Mutating an antibody Fv against a Sel1 domain protein

The target is a Sel1 domain repeat-containing protein from Candidatus Methanomassiliicoccus intestinalis: MNFEELVKAAEEGDMNAGTTLGIMYLSGDEIAQDFEMALKYILPAAESGNEEAMFYLGGMFLNGMGVEADVAKAIEYFTIAAKAGYDSAQLLLGLAYLEGEGVEKNLETAEMWLTAAAEQGNEDAAFELENLKSLK

The starting Fv, numbered sequentially along each chain, is: VH: QVQLVQSGAEVKKPGASVKVSCKVSGYGMSQDNNHWVRQAPGKGLEWMGGFNPVLRFSIYAQKFQGRVTMTEDTSTDTAYMELSSLRSEDTAVYYCATSSALGRRPFRPGPWGRGTLVTVSS VL: QSALTQPPSASGSPGQSVTISCTGTSSDGNRRKPGSWYQQHPGKAPKLMIYEVSERPSGVPDRFSGSKSGNTASLTVSGLQAEDEADYYCSSFSRFTGPRVFGTGTKVTVL

This is the structural model for those sequences.
């Protein structure tokens, strides 16, 4: 689907198209990076339950992209996406609990999230899980 | 061993653009994350941007947003940093650097390139 | 907004110890925790001396040591030698937060 088709689909309420377009604006891939436009498309998709959009909205709050930086709010969005089974959010939460970033450090919780992502075939999570075991 | 080979020094006029290359070679390179740091003469190190392994795209420091683009060509293992609308205060040595990819090895900062001097003068 | 604060200079005689502090700001919370140290000689690229607070890369002498207390990391250079005269920078790297920051730098002079 080309850029013009993506815009048309997103404007017609396709939340998957909106997520893809929002990520393009967020990353600046093939189009100029624009956090305001990224938020315009990502926020409605996240509110509709799109897990990928929730993950990237969490990233926007974590880094202050088009919104004021807010780590606690970022963790809330990552947690919602992780509970819905989004493996990148599960990986990220595992790392957050492992390092105590935005949450209180908790190796048991970290292992739980990393295991969930690894069981879905997330290779980064599987490797991080192995690293975690070496710390015990 | 990972090695970072940067393109040569450049002299630019204000308002021009510069594109610095960084060829990465050695074991484990396809998974390493690239980032860019500059150092003006007599000044400290300034992070410009780099690949965010959680979000899986490059993020730029706020000071450089709108002027910088960081890209990678995986077919040649070469990273690029392009800085536009150059001013005299952009005169600096520009370093590329790597860090361990997420989930591939214990996280640590990796090696740095030798730097590329970019001089902006009128 | 975000910075890692270091003393601008430190000095010691050959054989003595020098300790450099690096403190994160509260406005960045825990995302700006210092954990790495770089040495830079004039005209050279920075060289990694310490990572993950206290770990040394292969080839770095054990007279370089790192520690942490709260939001403050410390680099200690014991048994000072002439080649230790350089600029030293702390930094934070996180697999979680992405953006990286460097300390303000400390020039170490060997007297």
């Amino acid at each position: 689907m080309n850029f013009e088709e993506l815009v048309k689909a997103a404007e017609e309420g396709d939340m998957n198209a909106g997520t893809t377009l929002g990520i393009m604006y967020l990353s600046g891939d093939e189009i100029a990076q624009d956090f305001e436009m990224a938020l315009k498309y990502i926020l409605p998709a996240a509110e509709s339950g799109n897990e990928e959009a929730m993950f990237y909205l969490g990233g926007m709050f974590l880094n202050g992209m088009g919104v004021e930086a807010d780590v606690a709010k970022a963790i809330e969005y990552f947690t919602i996406a992780a509970k819905a089974g989004y493996d990148s959010a599960q990986l990220l939460l595992g790392l957050a609990y492992l390092e105590g970033e935005g949450v209180e450090k908790n190796l048991e919780t970290a292992e739980m999230w990393l295991t969930a992502a690894a069981e879905q075939g997330n290779e980064d999570a599987a490797f991080e899980l192995e690293n975690l075991k070496s710390l015990k | 061993q990972v090695q970072l080979v940067q393109s040569g020094a450049e002299v630019k006029k204000p308002g021009a653009s510069v594109k610095v290359s960084c060829k990465v070679s050695g074991y484990g390179m396809s998974q390493d994350n690239n980032h860019w740091v500059r150092q003006a003469p007599g000044k400290g190190l300034e992070w410009m941007g780099g690949f965010n392994p959680v979000l899986r795209f490059s993020i730029y420091a706020q000071k450089f947003q709108g002027r910088v683009t960081m890209t990678e060509d995986t077919s040649t293992d070469t990273a690029y940093m392009e800085l536009s609308s150059l001013r005299s205060e952009d005169t600096a040595v520009y370093y590329c650097a790597t860090s361990s990819a997420l989930g591939r090895r214990p996280f640590r900062p990796g090696p740095w390139g030798r730097g590329t001097l970019v001089t902006v003068s009128s | 907004q975000s910075a890692l604060t270091q003393p601008p200079s430190a000095s010691g005689s050959p054989g003595q110890s020098v300790t450099i502090s690096c403190t994160g700001t509260s406005s960045d919370g825990n995302r700006r925790k210092p954990g790495s140290w770089y040495q830079q000689h004039p005209g050279k690229a920075p060289k990694l001396m310490i990572y993950e607070v206290s770990e040394r890369p292969s080839g770095v002498p054990d007279r370089f040591s790192g520690s942490k207390s709260g939001n403050t990391a410390s680099l200690t250079v014991s048994g000072l030698q002439a080649e230790d005269e350089a600029d030293y920078y702390c930094s934070s790297f996180s697999r979680f937060t992405g953006p990286r920051v460097f300390g303000t730098g400390t020039k170490v002079t060997v007297l």

Every structure and every effect on binding described here is a computed prediction, not a measurement.

What happens with VH L55F and L102R? This variant is expected to be a stronger binder than the start and becomes the incumbent, the best design so far. In CDR-H2, the leucine at VH 55 lay against target F55, Y56 and G59. Phenylalanine also reaches F78 and L92 and makes a backbone hydrogen bond to Y56, so it plausibly fills this hydrophobic patch better. In CDR-H3, VH R102 gives up leucine's contact with target L95 and only grazes D124. Neither mutation can be credited alone.

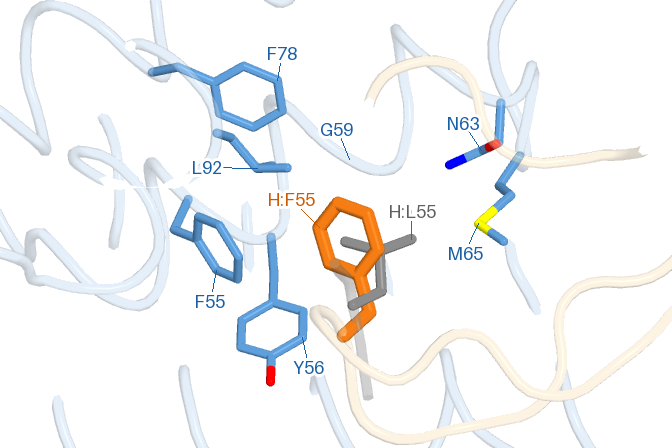
VH L55F with target F55, Y56, G59, F78 and L92, the old side chain in gray, the new in orange and the target in blue. Here and below, any dashes link polar atoms that lie close in one sampled model; the text goes by what most predictions agree on, which may be fewer bonds.

How do VH F57L and R105E fare with VL R95G? They are predicted to be harmless, without displacing the incumbent. Leucine at VH 57 keeps target L26, S27 and Y56, losing only M65. VH E105 drops the hydrogen bond to target N131, and VL G95 forfeits the salt bridge to E128. Neither arginine appears indispensable here.

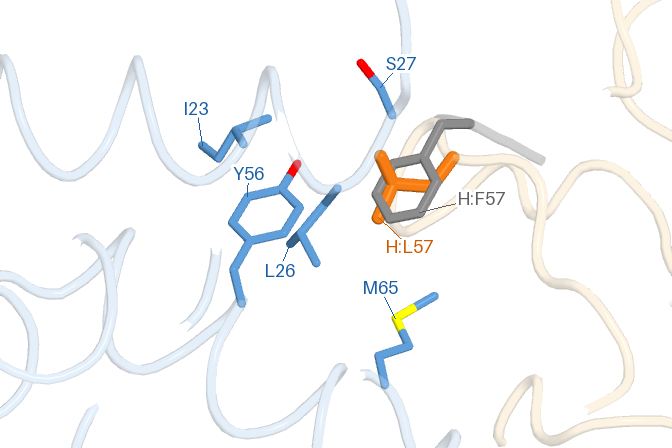
VH F57L with target L26, S27, Y56 and M65.

What about VH R104P with VL F96V and T97R? The modelled interface improves, and all three are carried forward. In CDR-L3, valine at VL 96 loses target L62, I75 and F78, keeps L92, A96 and E101, and adds L95. Next door, arginine replaces a threonine that hardly engaged the target, lying against L62 and forming a salt bridge with E101. Its long, positively tipped side chain may suit a spot where hydrophobic and acidic residues meet. VH 104 only brushes target F127, before and after.

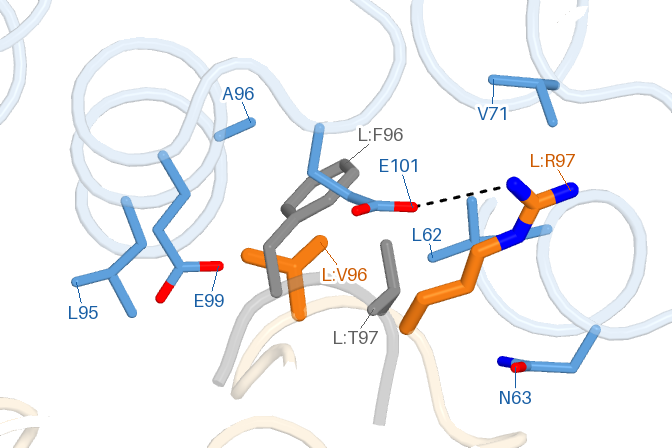
VL F96V and T97R with target L62, L95, A96, E99 and E101.

What follows from VH R102G, G103Q and R105G? Predicted binding is essentially unchanged, and the incumbent stays. In the incumbent, VH R102 and R105 form salt bridges with target D124 and E128. The glycines lose both, while VH Q103 just grazes target F127 and VH P104 now rests against it. These salt bridges may be worth little, as is common where charges are exposed to water.

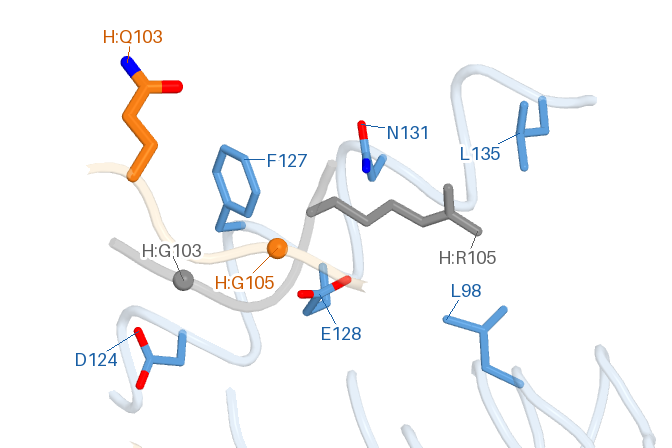
VH R105G and G103Q with target D124, F127, E128 and N131.

How does the design take VH F57W, R102H and R105Y? It is expected to be a much weaker binder. Tryptophan at VH 57 trades target S27 for G59, and nearby VH F55 loses its contact with L62. VH H102 exchanges the D124 salt bridge for packing on F127, and VH Y105 finds no lasting partner. Since both arginines could be removed in the previous variant, the bulk of the new rings is a likelier cause than the lost charges.

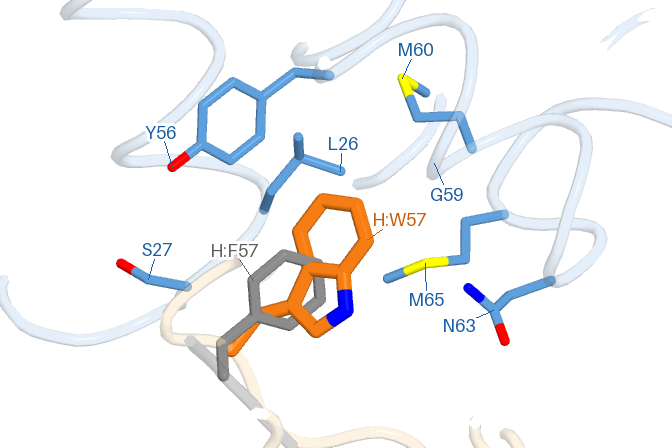
VH F57W with target L26, S27, Y56, G59 and M65.

What comes of VH F57T and VL R97S? The modelled interface deteriorates sharply. Threonine at VH 57 retains only target S27, letting go of L26, Y56 and M65. Serine at VL 97 still touches target L62 but cannot form the salt bridge to E101. Both side chains seem too short for their sites, though their shares of the loss cannot be separated.

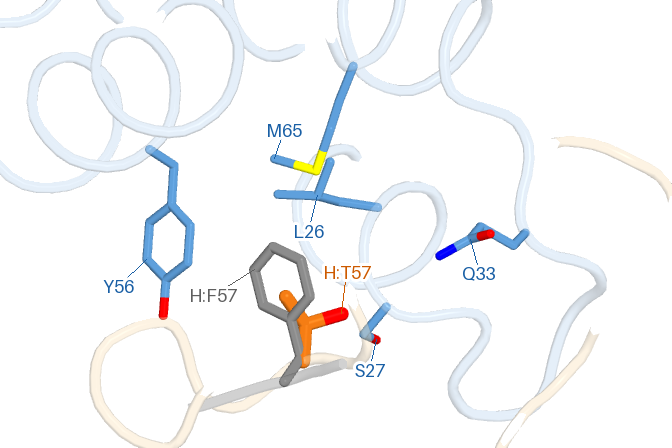
VH F57T with target L26, S27, Y56 and M65.

What do VH F55Y and F107I do alongside VL K33G? Together they are predicted to be harmful. Tyrosine at VH 55 keeps target F55, G59 and L92 but loses Y56, L62 and F78, along with the backbone hydrogen bond. Its hydroxyl may sit poorly in so nonpolar a pocket. VH 107 has no stable contact in either form, and VL K33 had only skimmed target G100.

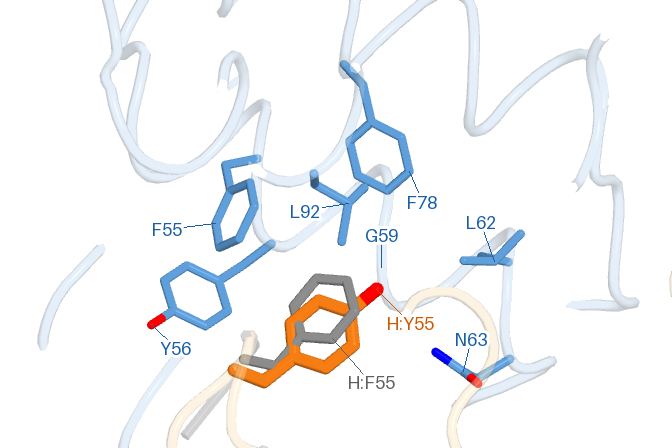
VH F55Y with target F55, Y56, G59, L62, F78 and L92.

And VH F107M with VL S94D? A far weaker binder is expected. VL S94 was hydrogen-bonded to target E99 and lay against E101. Aspartate puts a negative charge close to E101, the Fv shifts on the target, and VL V96 loses A96. Repulsion is a reasonable explanation, although VH 107, still without a steady target contact, could matter to the shape of its loop.

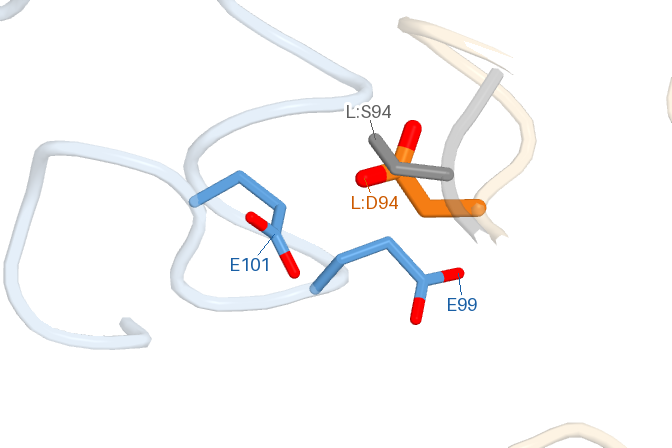
VL S94D with target E99 and E101.

What is the effect of VH F55Y and F107G with VL S94E? The combination is predicted to be very harmful. Glutamate at VL 94 also brings like charge up to target E101, and the hydrogen bond to E99 disappears. VH Y55 keeps target Y56 this time but again misses L62 and F78, while VH G107 stays out of contact. New backbone hydrogen bonds from VL V96 and R97 to target E101 evidently do not compensate.

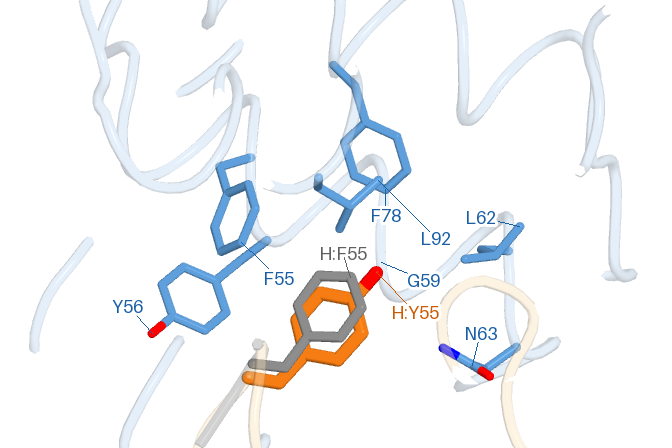
VH F55Y with target F55, Y56, G59, L62, F78 and L92.

Where do VH I59T and R105H lead? The modelled interface deteriorates greatly. Threonine at VH 59 touches target N63 just as isoleucine did, and VH H105 loses the E128 salt bridge and the contact with N131. The contacts do not explain a drop this large, since glycine at VH 105 was tolerated earlier.

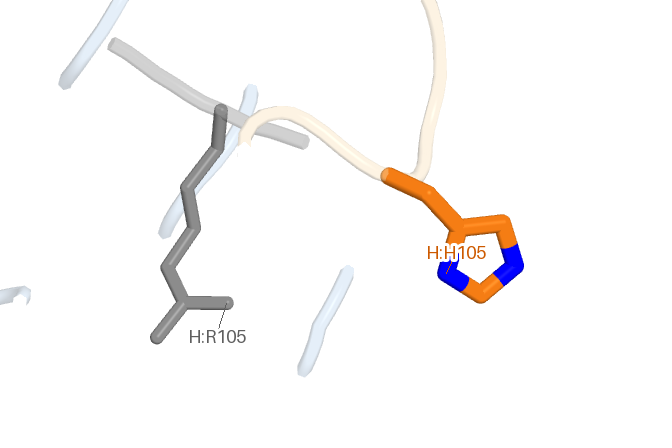
VH R105H, with the old binder laid onto the new pose and no target residue near enough to draw.

How does VH F57T do when paired with VL N30G? This variant is expected to be a much weaker binder. The threonine touches target S27 and hydrogen-bonds to the backbone of L26, but loses Y56 and M65. The binding pose moves, and VH F55 loses its backbone bond to target Y56. VL G30 gives up only faint contacts with target V71, E101 and G102. A hydrogen bond at VH 57 seems a poor substitute for hydrophobic packing.

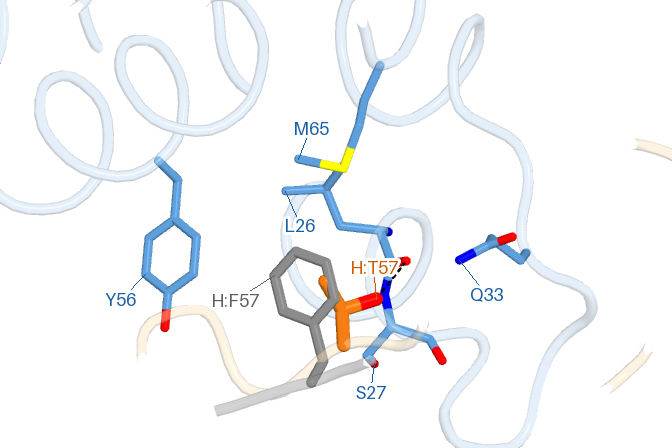
VH F57T with target L26, S27, Y56 and M65.

What if VH G103Q and R105G come with VL S94R? The mutations are predicted to be harmful. VH Q103 barely reaches target F127 and N131, and VH G105 replaces the E128 salt bridge with a backbone hydrogen bond to N131. VL R94 gains a salt bridge to target E101 but loses serine's bond to E99, and VH Q65 leaves target F35. Both VH mutations were tolerated alongside R102G, which suggests that VL 94 needs small size more than complementary charge.

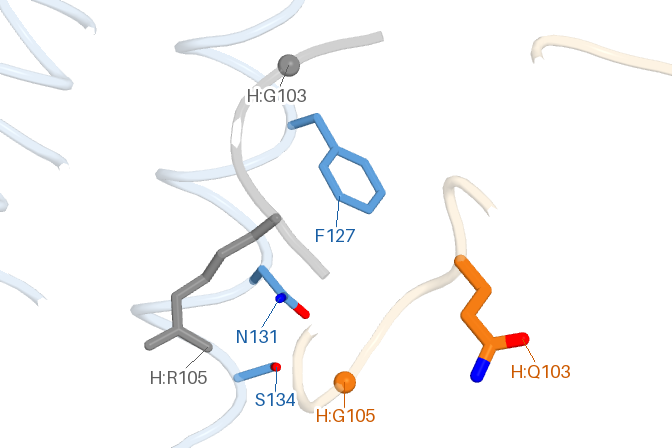
VH R105G and G103Q with target F127, N131 and S134, the old binder laid onto the new pose.

What results from VH V54I and R105L with VL R97K? The modelled interface deteriorates. Isoleucine at VH 54 keeps target L92 and swaps F55 for L91, while VH L105 loses E128 and N131. Lysine at VL 97 preserves the L62 contact and the E101 salt bridge but packs less against that glutamate, and VL S94 loses its bond to target E99. No single cause stands out.

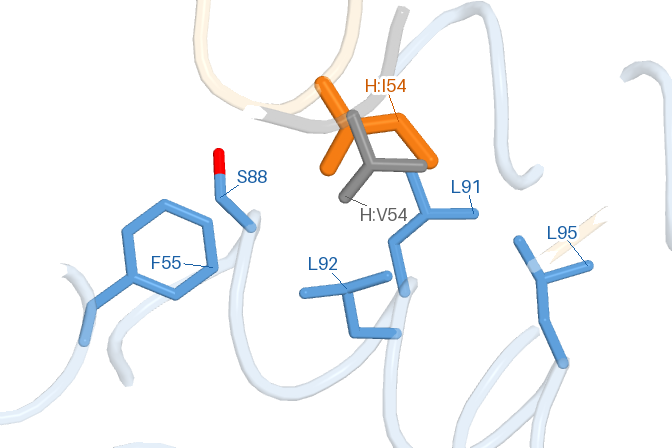
VH V54I with target F55, L91 and L92.

How about VH F57S and I59Y? This pair is predicted to be strongly harmful. Serine at VH 57 holds target L26 and S27 but not Y56 or M65. Tyrosine at VH 59 keeps N63 and picks up M65, and VH S58 and Y60 form hydrogen bonds to target Q33. Yet VH V54 loses target F55, and VH F55 loses L62 and its bond to Y56. The loop appears to gain at its edge while loosening at its hydrophobic center.

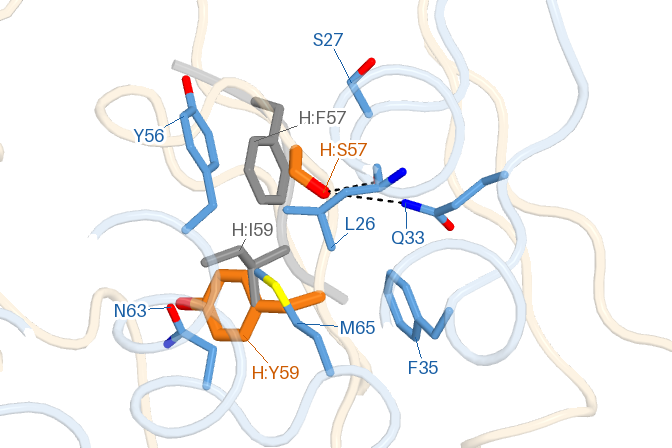
VH F57S and I59Y with target L26, S27, Q33, Y56, N63 and M65.

What happens with VH I59R and F107S plus VL G98R? The variant is expected to be a far weaker binder, and it cannot be placed on the target reliably. In the incumbent, VH I59 rests on target N63, VL G98 makes a backbone hydrogen bond to the same residue, and VH F107 has no steady contact. Two arginines might crowd N63, but without a trustworthy structure that remains a guess.

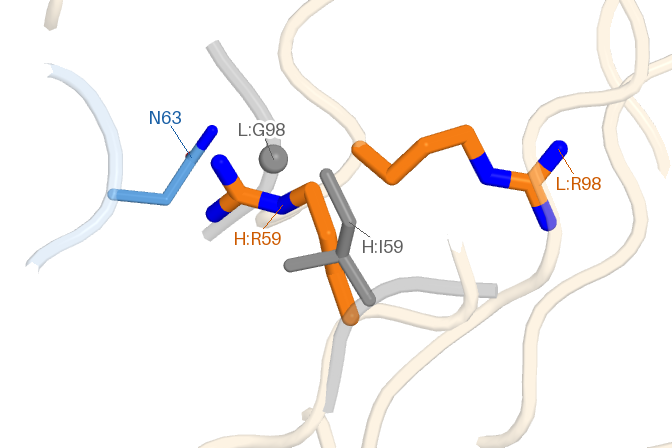
VH I59R and VL G98R with target N63, the variant laid onto the earlier design's pose.

What do VH V54I and F57L give with VL P99D? The modelled interface improves, making this the new incumbent. VH I54 again moves from target F55 to L91 while keeping L92, and VH L57 covers L26, S27 and Y56 without M65. Both keep nonpolar side chains on a largely nonpolar surface. VL D99 loses proline's slight touch on target N63, and VL S94 switches its hydrogen bond from E99 to E101. Each VH mutation appeared earlier in a variant that brought no gain, so the benefit may come from their pairing or from a changed CDR-L3 shape.

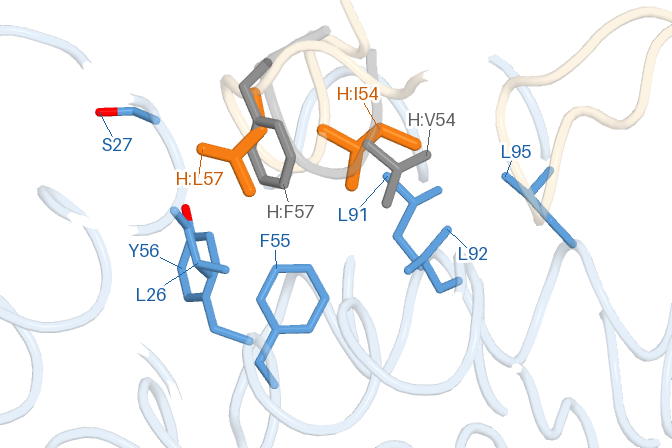
VH F57L and V54I with target L26, S27, F55, Y56, L91 and L92.

What comes of VH P53H, A101R and P106R? They are predicted to be harmless but no real help, so the incumbent stands. Previously, VH 53 and 101 had no stable contacts and VH 106 only grazed target F127. Now VH H53 hydrogen-bonds to target D124, VH R101 forms a salt bridge with it, and VH R106 lies against F127. Once again, contacts on this side of the site seem to count for little.

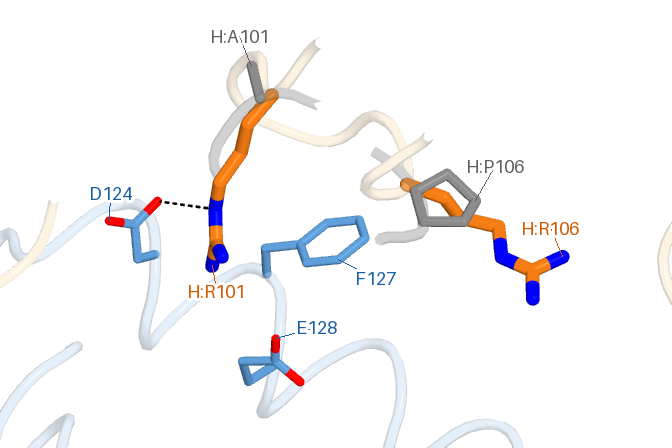
VH P106R and A101R with target D124, F127 and E128.

The best design overall carries VH V54I, L55F, F57L, L102R and R104P with VL F96V, T97R and P99D. It is expected to be a far stronger binder than the start, and its interface is modelled with confidence. Its sequence is: VH: QVQLVQSGAEVKKPGASVKVSCKVSGYGMSQDNNHWVRQAPGKGLEWMGGFNPIFRLSIYAQKFQGRVTMTEDTSTDTAYMELSSLRSEDTAVYYCATSSARGPRPFRPGPWGRGTLVTVSS VL: QSALTQPPSASGSPGQSVTISCTGTSSDGNRRKPGSWYQQHPGKAPKLMIYEVSERPSGVPDRFSGSKSGNTASLTVSGLQAEDEADYYCSSFSRVRGDRVFGTGTKVTVL

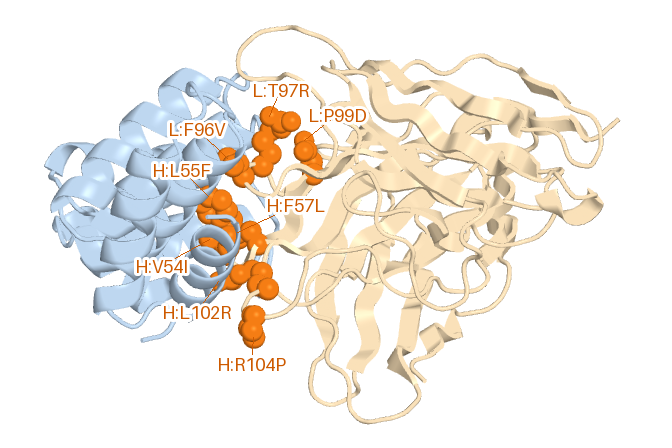
The whole final complex, with the target in pale blue, the binder in pale orange and side chains that differ from the start as orange spheres.

For this target, the predictions favor a hydrophobic CDR-H2 paired with a CDR-L3 that meets the acidic residues. They favor phenylalanine at VH 55 against target F55, Y56, G59, F78 and L92, flanked by valine or isoleucine at VH 54 on L92 and leucine or phenylalanine at VH 57 on L26, S27 and Y56. Isoleucine at VH 59 and framework VH Q65 hold the edge at target N63 and F35. In VL, they favor a small, neutral serine at 94 beside target E99 and E101, valine at 96 against L62, L95 and A96, and arginine at 97 spanning L62 and E101. VL R95 pairs with target E99 and E128, though an earlier design tolerated its loss.

The predictions disfavor variants with tyrosine at VH 55, a small polar residue or tryptophan at VH 57, a charge of either sign at VL 94, or a replacement for VH I59, VH F107 or VL R97. Extra contacts around target D124 and F127 bring no predicted gain. Because mutations always came in groups, each of these preferences is an inference from the pattern across variants.